# Nanobody mutations at the interface with a YolD-like family protein

The target was a YolD-like family protein from Oceanobacillus sp. J11TS1.

Target sequence: MEIRDRGTMKWTSLMLPEQVELLRKMREERDRKEKPILDEQQIEENGFQLMMAHKDNLYVEIKHYKDYDFHFYQGYIDRINYQDKYINAVEKLGDNDFIRIKFDDILDVSIL

Starting nanobody, numbered sequentially like the target and not by an antibody scheme: EVQLVESGGGLVQAGGSLRLSCVASGIGVRMDVAAWYRQPPGNERDWVATIFYSLIKYADSVKGRFTVSRDNAKNTLYLQMNSLEPEDTATYYCWDFELEIWGQGTLVTVSS

Co-folded model of the target and the binder:
Amino acid sequence: MEIRDRGTMKWTSLMLPEQVELLRKMREERDRKEKPILDEQQIEENGFQLMMAHKDNLYVEIKHYKDYDFHFYQGYIDRINYQDKYINAVEKLGDNDFIRIKFDDILDVSIL
Amino acid sequence: EVQLVESGGGLVQAGGSLRLSCVASGIGVRMDVAAWYRQPPGNERDWVATIFYSLIKYADSVKGRFTVSRDNAKNTLYLQMNSLEPEDTATYYCWDFELEIWGQGTLVTVSS
Repeated sequence: MEIRDRGTMKWTSLMLPEQVELLRKMREERDRKEKPILDEQQIEENGFQLMMAHKDNLYVEIKHYKDYDFHFYQGYIDRINYQDKYINAVEKLGDNDFIRIKFDDILDVSIL
Repeated sequence: EVQLVESGGGLVQAGGSLRLSCVASGIGVRMDVAAWYRQPPGNERDWVATIFYSLIKYADSVKGRFTVSRDNAKNTLYLQMNSLEPEDTATYYCWDFELEIWGQGTLVTVSS
């Protein structure tokens, strides 16, 4: 037989809003993925693939790091800015809507 | 102004070899990132091979038969073509990715 003085409520129902928010933030931080460190060979390979895809209008998949997670984008390279070190990619040639990806966030480029 | 000049083309029998040269003229020209393309008669230009700093990549159709090399002292890109086939008949062009210029082309004819 259970003694009623502390057994009728779940732990989360006794927590203050601030405590609930702290636990949520701790879970989000636990689930964060670290940014991979690419070796020089992979960086050089990615540069090659971007340059060829831009030159020849090839359809690519770009794996990139954003907001502590990995993302995949499929499309064409609209612009490579070597001075400011980013690319713009579009879903179809001639589209006005693009995404911008910094060179440092590019993990892999594959010509499809 | 900077120019790319291809040379070494000619008539050769199937199974033969040719070595093409692409010489870059001009002060401060480097061929760190350059490519060979070819245009078969009546067809579109096809990619053959690219040198990208330490990387060298080949189209599947020429892999194992063609070799790209570079002489930095002469600002010259080479294409050694072995085991030539009639399908290799084309005008061969070099391309410089930094300058975004083509050479004039050199014709290679492979007879059966």

All structures and outcomes described here were computed from predictions of the binding interface, and none was measured.

## CDR2 and the flanking loops

The first mutant carried F52L and Y53F, both in CDR2, and was predicted to impair binding. The binder's Phe52 had rested against target Glu44, Gly47, Phe48 and Met51, while its Tyr53 only grazed Glu44. The mutant could not be placed reliably on the target. Glycine leaves room on a helix surface for a flat ring, which leucine may fill poorly, although the hydroxyl lost at position 53 could also have mattered.

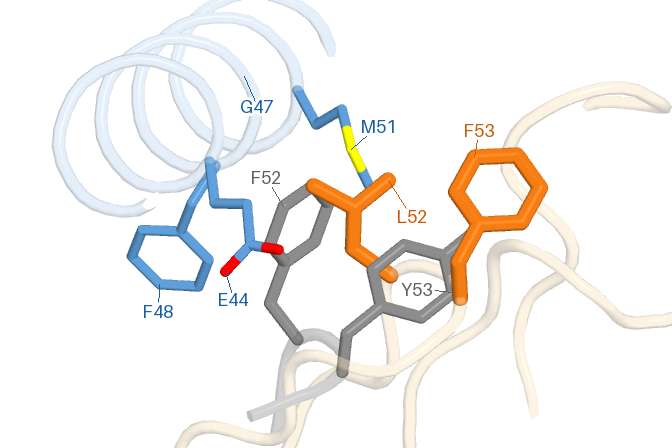
F52L and Y53F near target Glu44, Gly47, Phe48 and Met51, with old side chains in gray, new ones in orange and target residues in blue. Dashes in these pictures mark polar contacts in a single prediction; the discussion ignores those that don't recur across predictions.

With L55T in CDR2 and F97W in CDR3, the nanobody was far less likely to bind, by the model. Its Leu55 had lain against target Glu44, and its Phe97 against Met51, Met52 and Lys55. No dependable binding mode emerged for the mutant. Threonine offers less nonpolar surface than leucine, and tryptophan needs more room than phenylalanine, so either could have spoiled the fit.

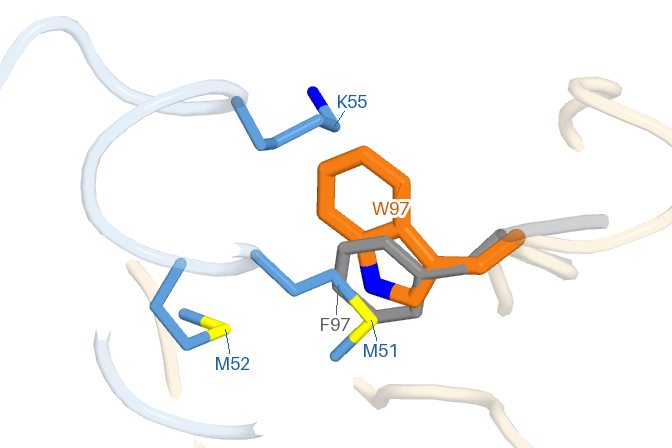
F97W, overlaid on the earlier design's pose, with target Met51, Met52 and Lys55.

Pairing G28D in CDR1 with F52Y gave what was expected to be a much weaker binder. The binder's Gly28 had made no consistent target contact, whereas Phe52 lay in the middle of the interface, and the mutant's position was uncertain. Aspartate adds charge and restricts a flexible backbone, while tyrosine adds a hydroxyl to the ring. This mutant could not separate those effects.

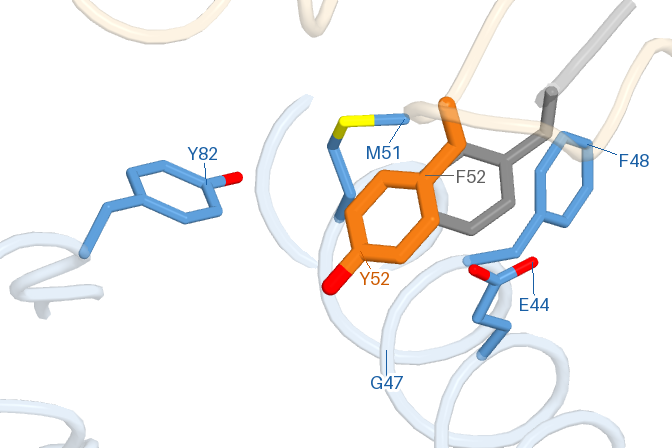
F52Y with target Glu44, Gly47, Phe48, Met51 and Tyr82.

The CDR2 mutations L55R and K57N were predicted to impair binding severely. The binder's Lys57 had formed a salt bridge with target Glu45 and leaned on Phe48, and asparagine has neither the charge nor the reach for that role. An arginine replacing Leu55 beside target Glu44 might seem to restore the charge, but no reliable complex was obtained.

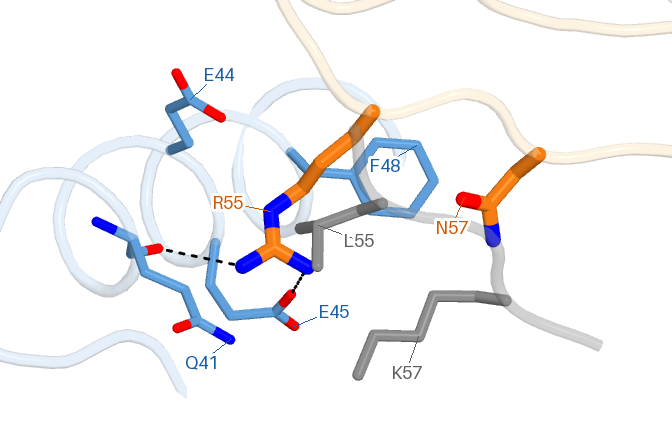
L55R and K57N with target Gln41, Glu44, Glu45 and Phe48.

## The surface around target Met51

V33L in CDR1 and I56L in CDR2 together were predicted to improve binding, and this mutant became the working design. The binder's Leu33 touched target Met51, as Val33 had, while position 56 had no consistent target contact before or after. The longer leucine may have fitted more closely against the flexible, nonpolar methionine, though an indirect contribution from I56L was not excluded.

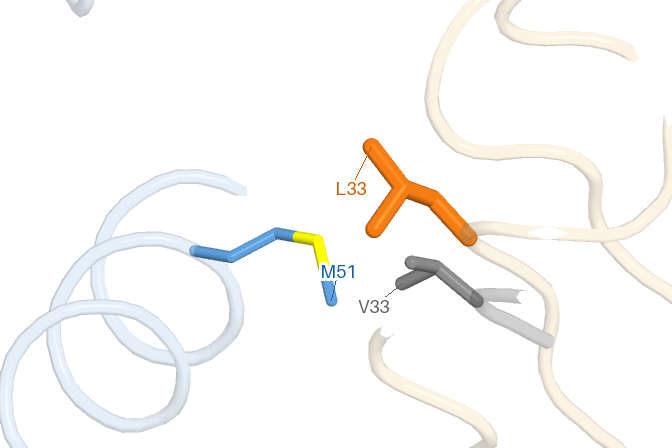
V33L with target Met51.

Adding L33M and F52Y made the nanobody more likely to bind, by the model, and both were carried forward. The binder's Met33 kept the contact with target Met51, and Tyr52 covered the same four residues as Phe52, although its Leu55 lost a contact with target Phe48. The contacts did not explain the gain. Tyrosine was evidently acceptable here, so the earlier setback with F52Y probably involved G28D or the different residues then at positions 33 and 56.

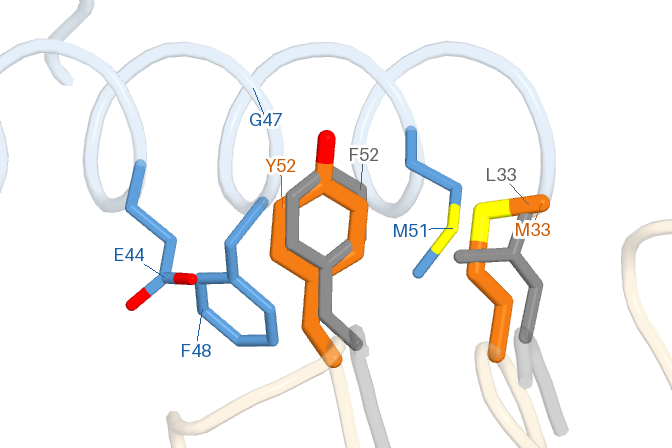
F52Y and L33M with target Glu44, Gly47, Phe48 and Met51.

## Outlying positions in CDR1 and CDR3

The combination of G28T in CDR1 with E98Q and L99S in CDR3 left predicted binding essentially unchanged, and it was not adopted. None of these binder positions held a consistent contact with the target in either form, which probably explained their tolerance of changes in size and charge.

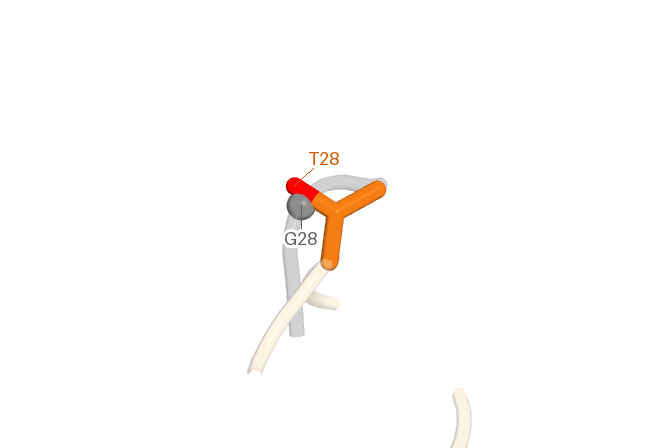
G28T, with no target residue near enough to be drawn.

## The surface around target Phe48 and Met52

The mutant bearing T50D and L55V in CDR2 was expected to be a far weaker binder than the working design. The binder's Thr50 had sat against target Phe48 and Met52, and its Leu55 against Glu44. The mutant had no well-defined placement. Burying a carboxylate against two nonpolar side chains is usually costly, and the shorter valine may also have fallen short of the target.

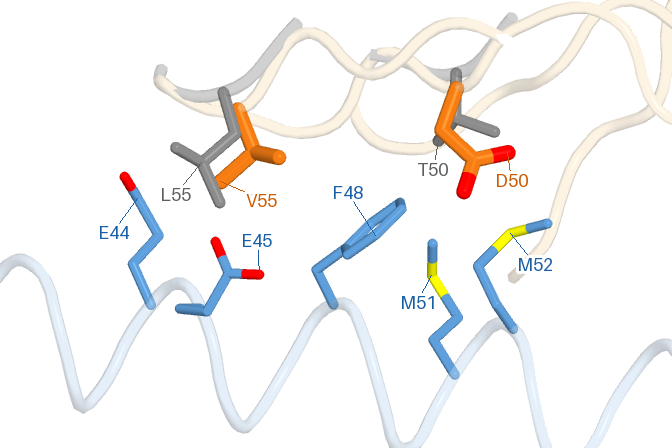
T50D and L55V, overlaid on the earlier design's pose, with target Glu44, Glu45, Phe48, Met51 and Met52.

T50Q with Y52W was predicted to impair binding greatly. The original binder residues both met target Phe48, Thr50 also touching Met52 and Tyr52 spanning Glu44 to Met51. With both enlarged, the model settled on no trustworthy arrangement, possibly because the neighbors crowded the same stretch of helix.

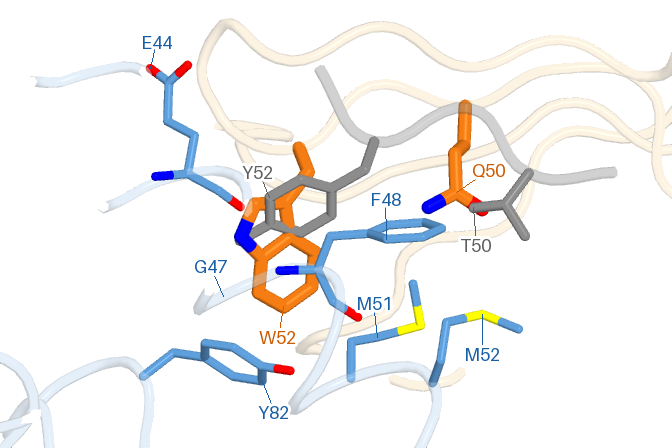
Y52W and T50Q with target Glu44, Gly47, Phe48, Met51, Met52 and Tyr82.

A triple CDR2 mutant, T50L, Y53F and S54M, was much less likely to bind, by the model. The binder's Ser54 had donated a hydrogen bond to target Glu44, a role the methionine side chain cannot fill, while Tyr53 had made only glancing contact there. Leucine at position 50 suited the nonpolar character of target Phe48 and Met52 but may have been too bulky. Without a reliable complex, these possibilities remained open.

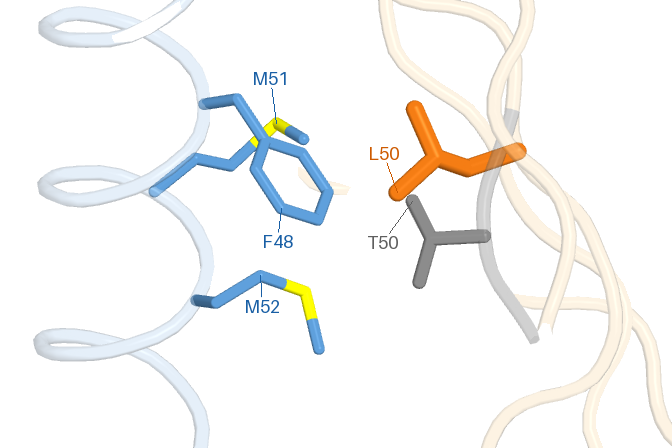
T50L with target Phe48, Met51 and Met52.

## The central helix and its edges

M33I and F97M were together predicted to impair binding sharply. The binder's Ile33 still touched target Met51, but Met97 reached only Met51, where Phe97 had also covered Met52 and Lys55. Elsewhere, binder Tyr37 lost its hydrogen bond and packing with target Asp56, and Thr50 lost Met52. New contacts, from binder Tyr37 to target Lys55, Leu55 to Glu45 and Tyr52 to the Gly47 backbone, apparently did not compensate. The pattern suggested that the ring at position 97 helped seat this end of the interface, although M33I may have contributed.

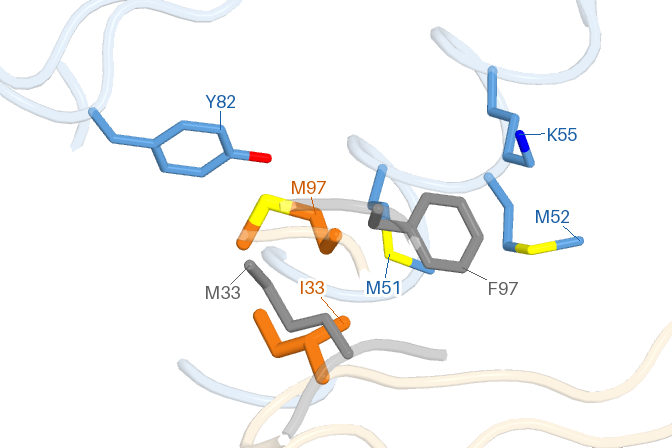
F97M and M33I with target Met51, Met52, Lys55 and Tyr82.

Y52L combined with S54W was expected to give a much weaker binder. These mutations removed the binder's ring over target Gly47 and replaced the small hydrogen-bonding serine beside Glu44 with a bulky indole. The complex could not be modelled with confidence. As in the first mutant, leucine may have been a poor substitute for a flat ring.

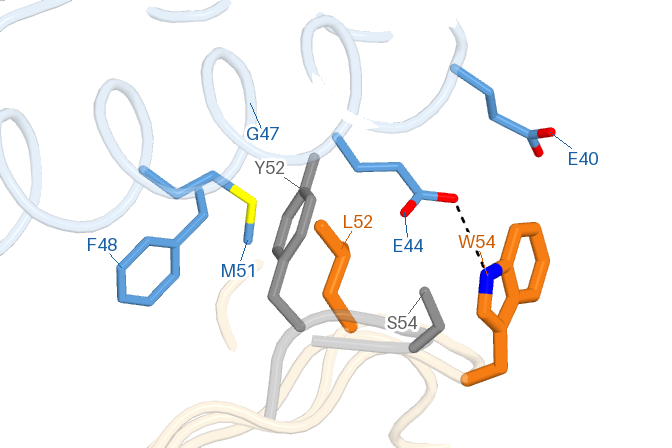
Y52L and S54W with target Glu40, Glu44, Gly47, Phe48 and Met51.

For T50M with F97I, the model indicated that binding was far less likely. The binder's Thr50 and Phe97 had both touched target Met52, and the mutant found no dependable position. A long side chain at 50 and a branched one at 97 were both nonpolar, which suggested that shape mattered here as well as hydrophobicity.

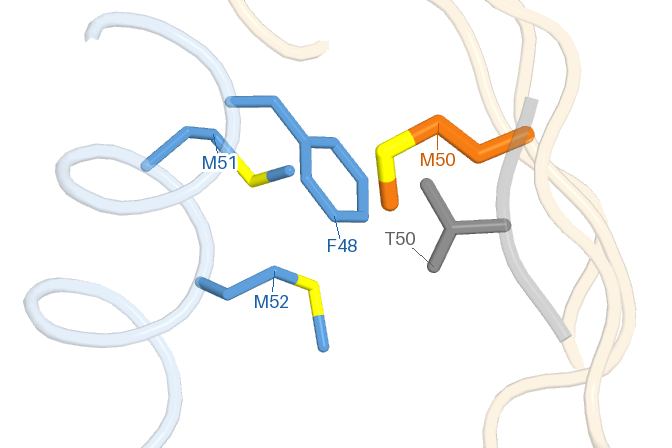
T50M with target Phe48, Met51 and Met52.

Three aromatic mutations, Y53W, L55W and F97Y, were predicted to impair binding substantially. The binder's Trp55 hydrogen-bonded to target Glu40 and lay against Glu40, Ile43 and Glu44, while Trp53 brushed Tyr82 instead of Glu44. Tyr97 kept target Met51 but exchanged Met52 and Lys55 for Tyr82. Binder Met33 also gained Tyr82, and Tyr52 and Lys57 made new contacts with Glu44, but Tyr37 lost target Asp56 and Thr50 lost Met52. The nanobody seemed to have shifted, and its new contacts apparently counted for less than those around target Met52, Lys55 and Asp56.

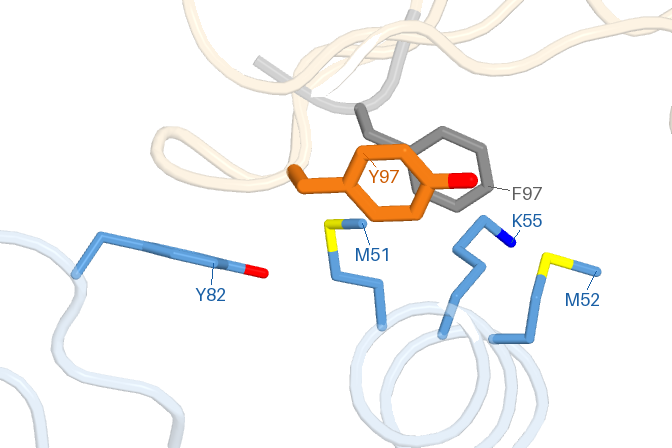
F97Y with target Met51, Met52, Lys55 and Tyr82.

## The base and tip of CDR2

The mutant with A34I in CDR1, T50P in CDR2 and E98Q in CDR3 was expected to be a stronger binder and became the working design. The binder's Pro50 met target Phe48 and Met52, as threonine had, while positions 34 and 98 still had no consistent target contact. Binder Met33 gained target Tyr82, and Tyr37 traded packing against Asp56 for Lys55. Binder Asp46 came close to target Asp56, a potentially repulsive pairing. Compact, nonpolar proline may have suited the patch better than threonine, but no mutant isolated it, and the other two mutations could have acted indirectly.

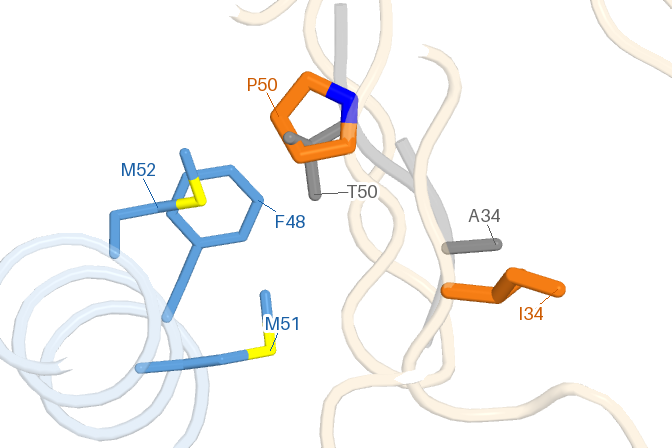
T50P and A34I with target Phe48, Met51 and Met52.

P50G with Y53I was predicted to impair binding. Having no side chain, the binder's Gly50 lost the contacts with target Phe48 and Met52, and its Leu55 also lost Phe48. Binder Ile53 made fuller contact with target Glu44 than tyrosine had, Trp47 reached Phe48, and the two aspartates moved apart. These gains apparently did not offset the gap left at position 50.

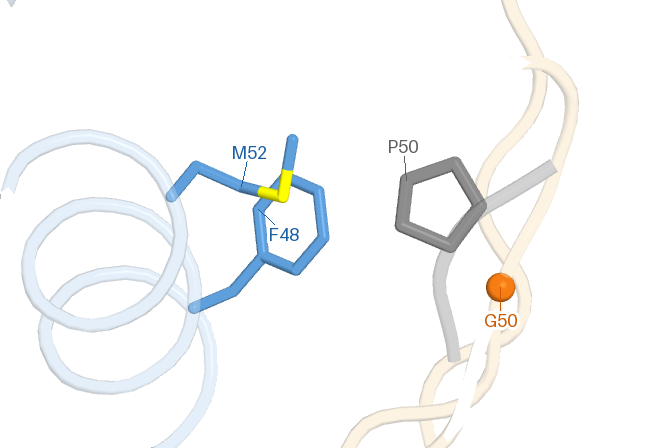
P50G with target Phe48 and Met52.

L55G in CDR2 and E100N in CDR3 made binding much less likely, by the model. In the working design, the binder's Leu55 lay across target Glu44, Glu45 and Phe48, whereas Glu100 only skimmed His54. The mutant could not be positioned reliably. Loss of the leucine side chain seemed the likelier cause, though it was not tested alone.

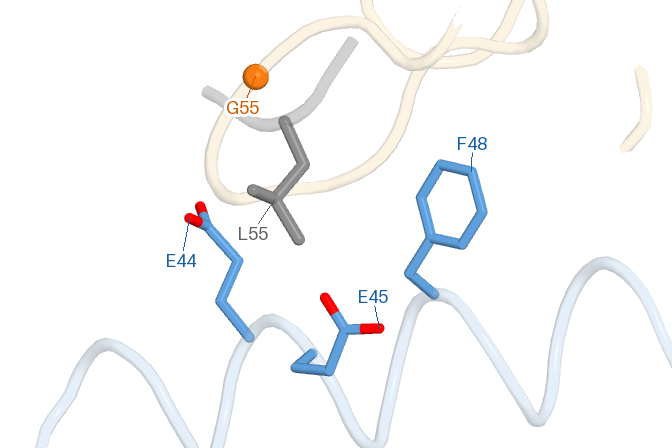
L55G, overlaid on the earlier design's pose, with target Glu44, Glu45 and Phe48.

## The complete interface

The best design overall was the one produced by A34I, T50P and E98Q, which also retained V33M, F52Y and I56L relative to the start. It was expected to be a much stronger binder than the starting nanobody, and its interface was predicted with confidence.

Final sequence: EVQLVESGGGLVQAGGSLRLSCVASGIGVRMDMIAWYRQPPGNERDWVAPIYYSLLKYADSVKGRFTVSRDNAKNTLYLQMNSLEPEDTATYYCWDFQLEIWGQGTLVTVSS

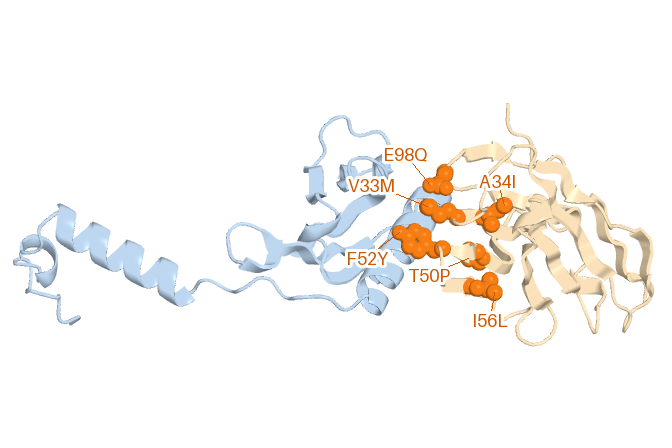
The whole final complex, with the target in pale blue, the binder in pale orange and side chains that differ from the start as orange spheres.

The predictions favored close-fitting nonpolar cover of the target's helical face at Gly47, Phe48, Met51 and Met52. On the binder, this meant tyrosine or phenylalanine at 52, a compact side chain such as proline at 50, methionine at 33 and phenylalanine at 97, with Trp47 adjoining target Met52. At the acidic end, they favored keeping binder Ser54 for hydrogen bonds to target Glu44, Leu55 for packing and Lys57 for the salt bridge to Glu45. At the other end, binder Tyr37, Trp95, Phe97 and Trp102 gathered around target Lys55, whose long side chain offers aromatic rings a surface to lie against.

The predictions disfavored mutants with a charged, longer or absent side chain at binder position 50, leucine or tryptophan at 52, or any of the replacements tried at 54, 55, 57 and 97. Because mutations always came in combination, these preferences remained inferences. Together they favored preserving the fit along the central helix over adding bulk to reach its edges.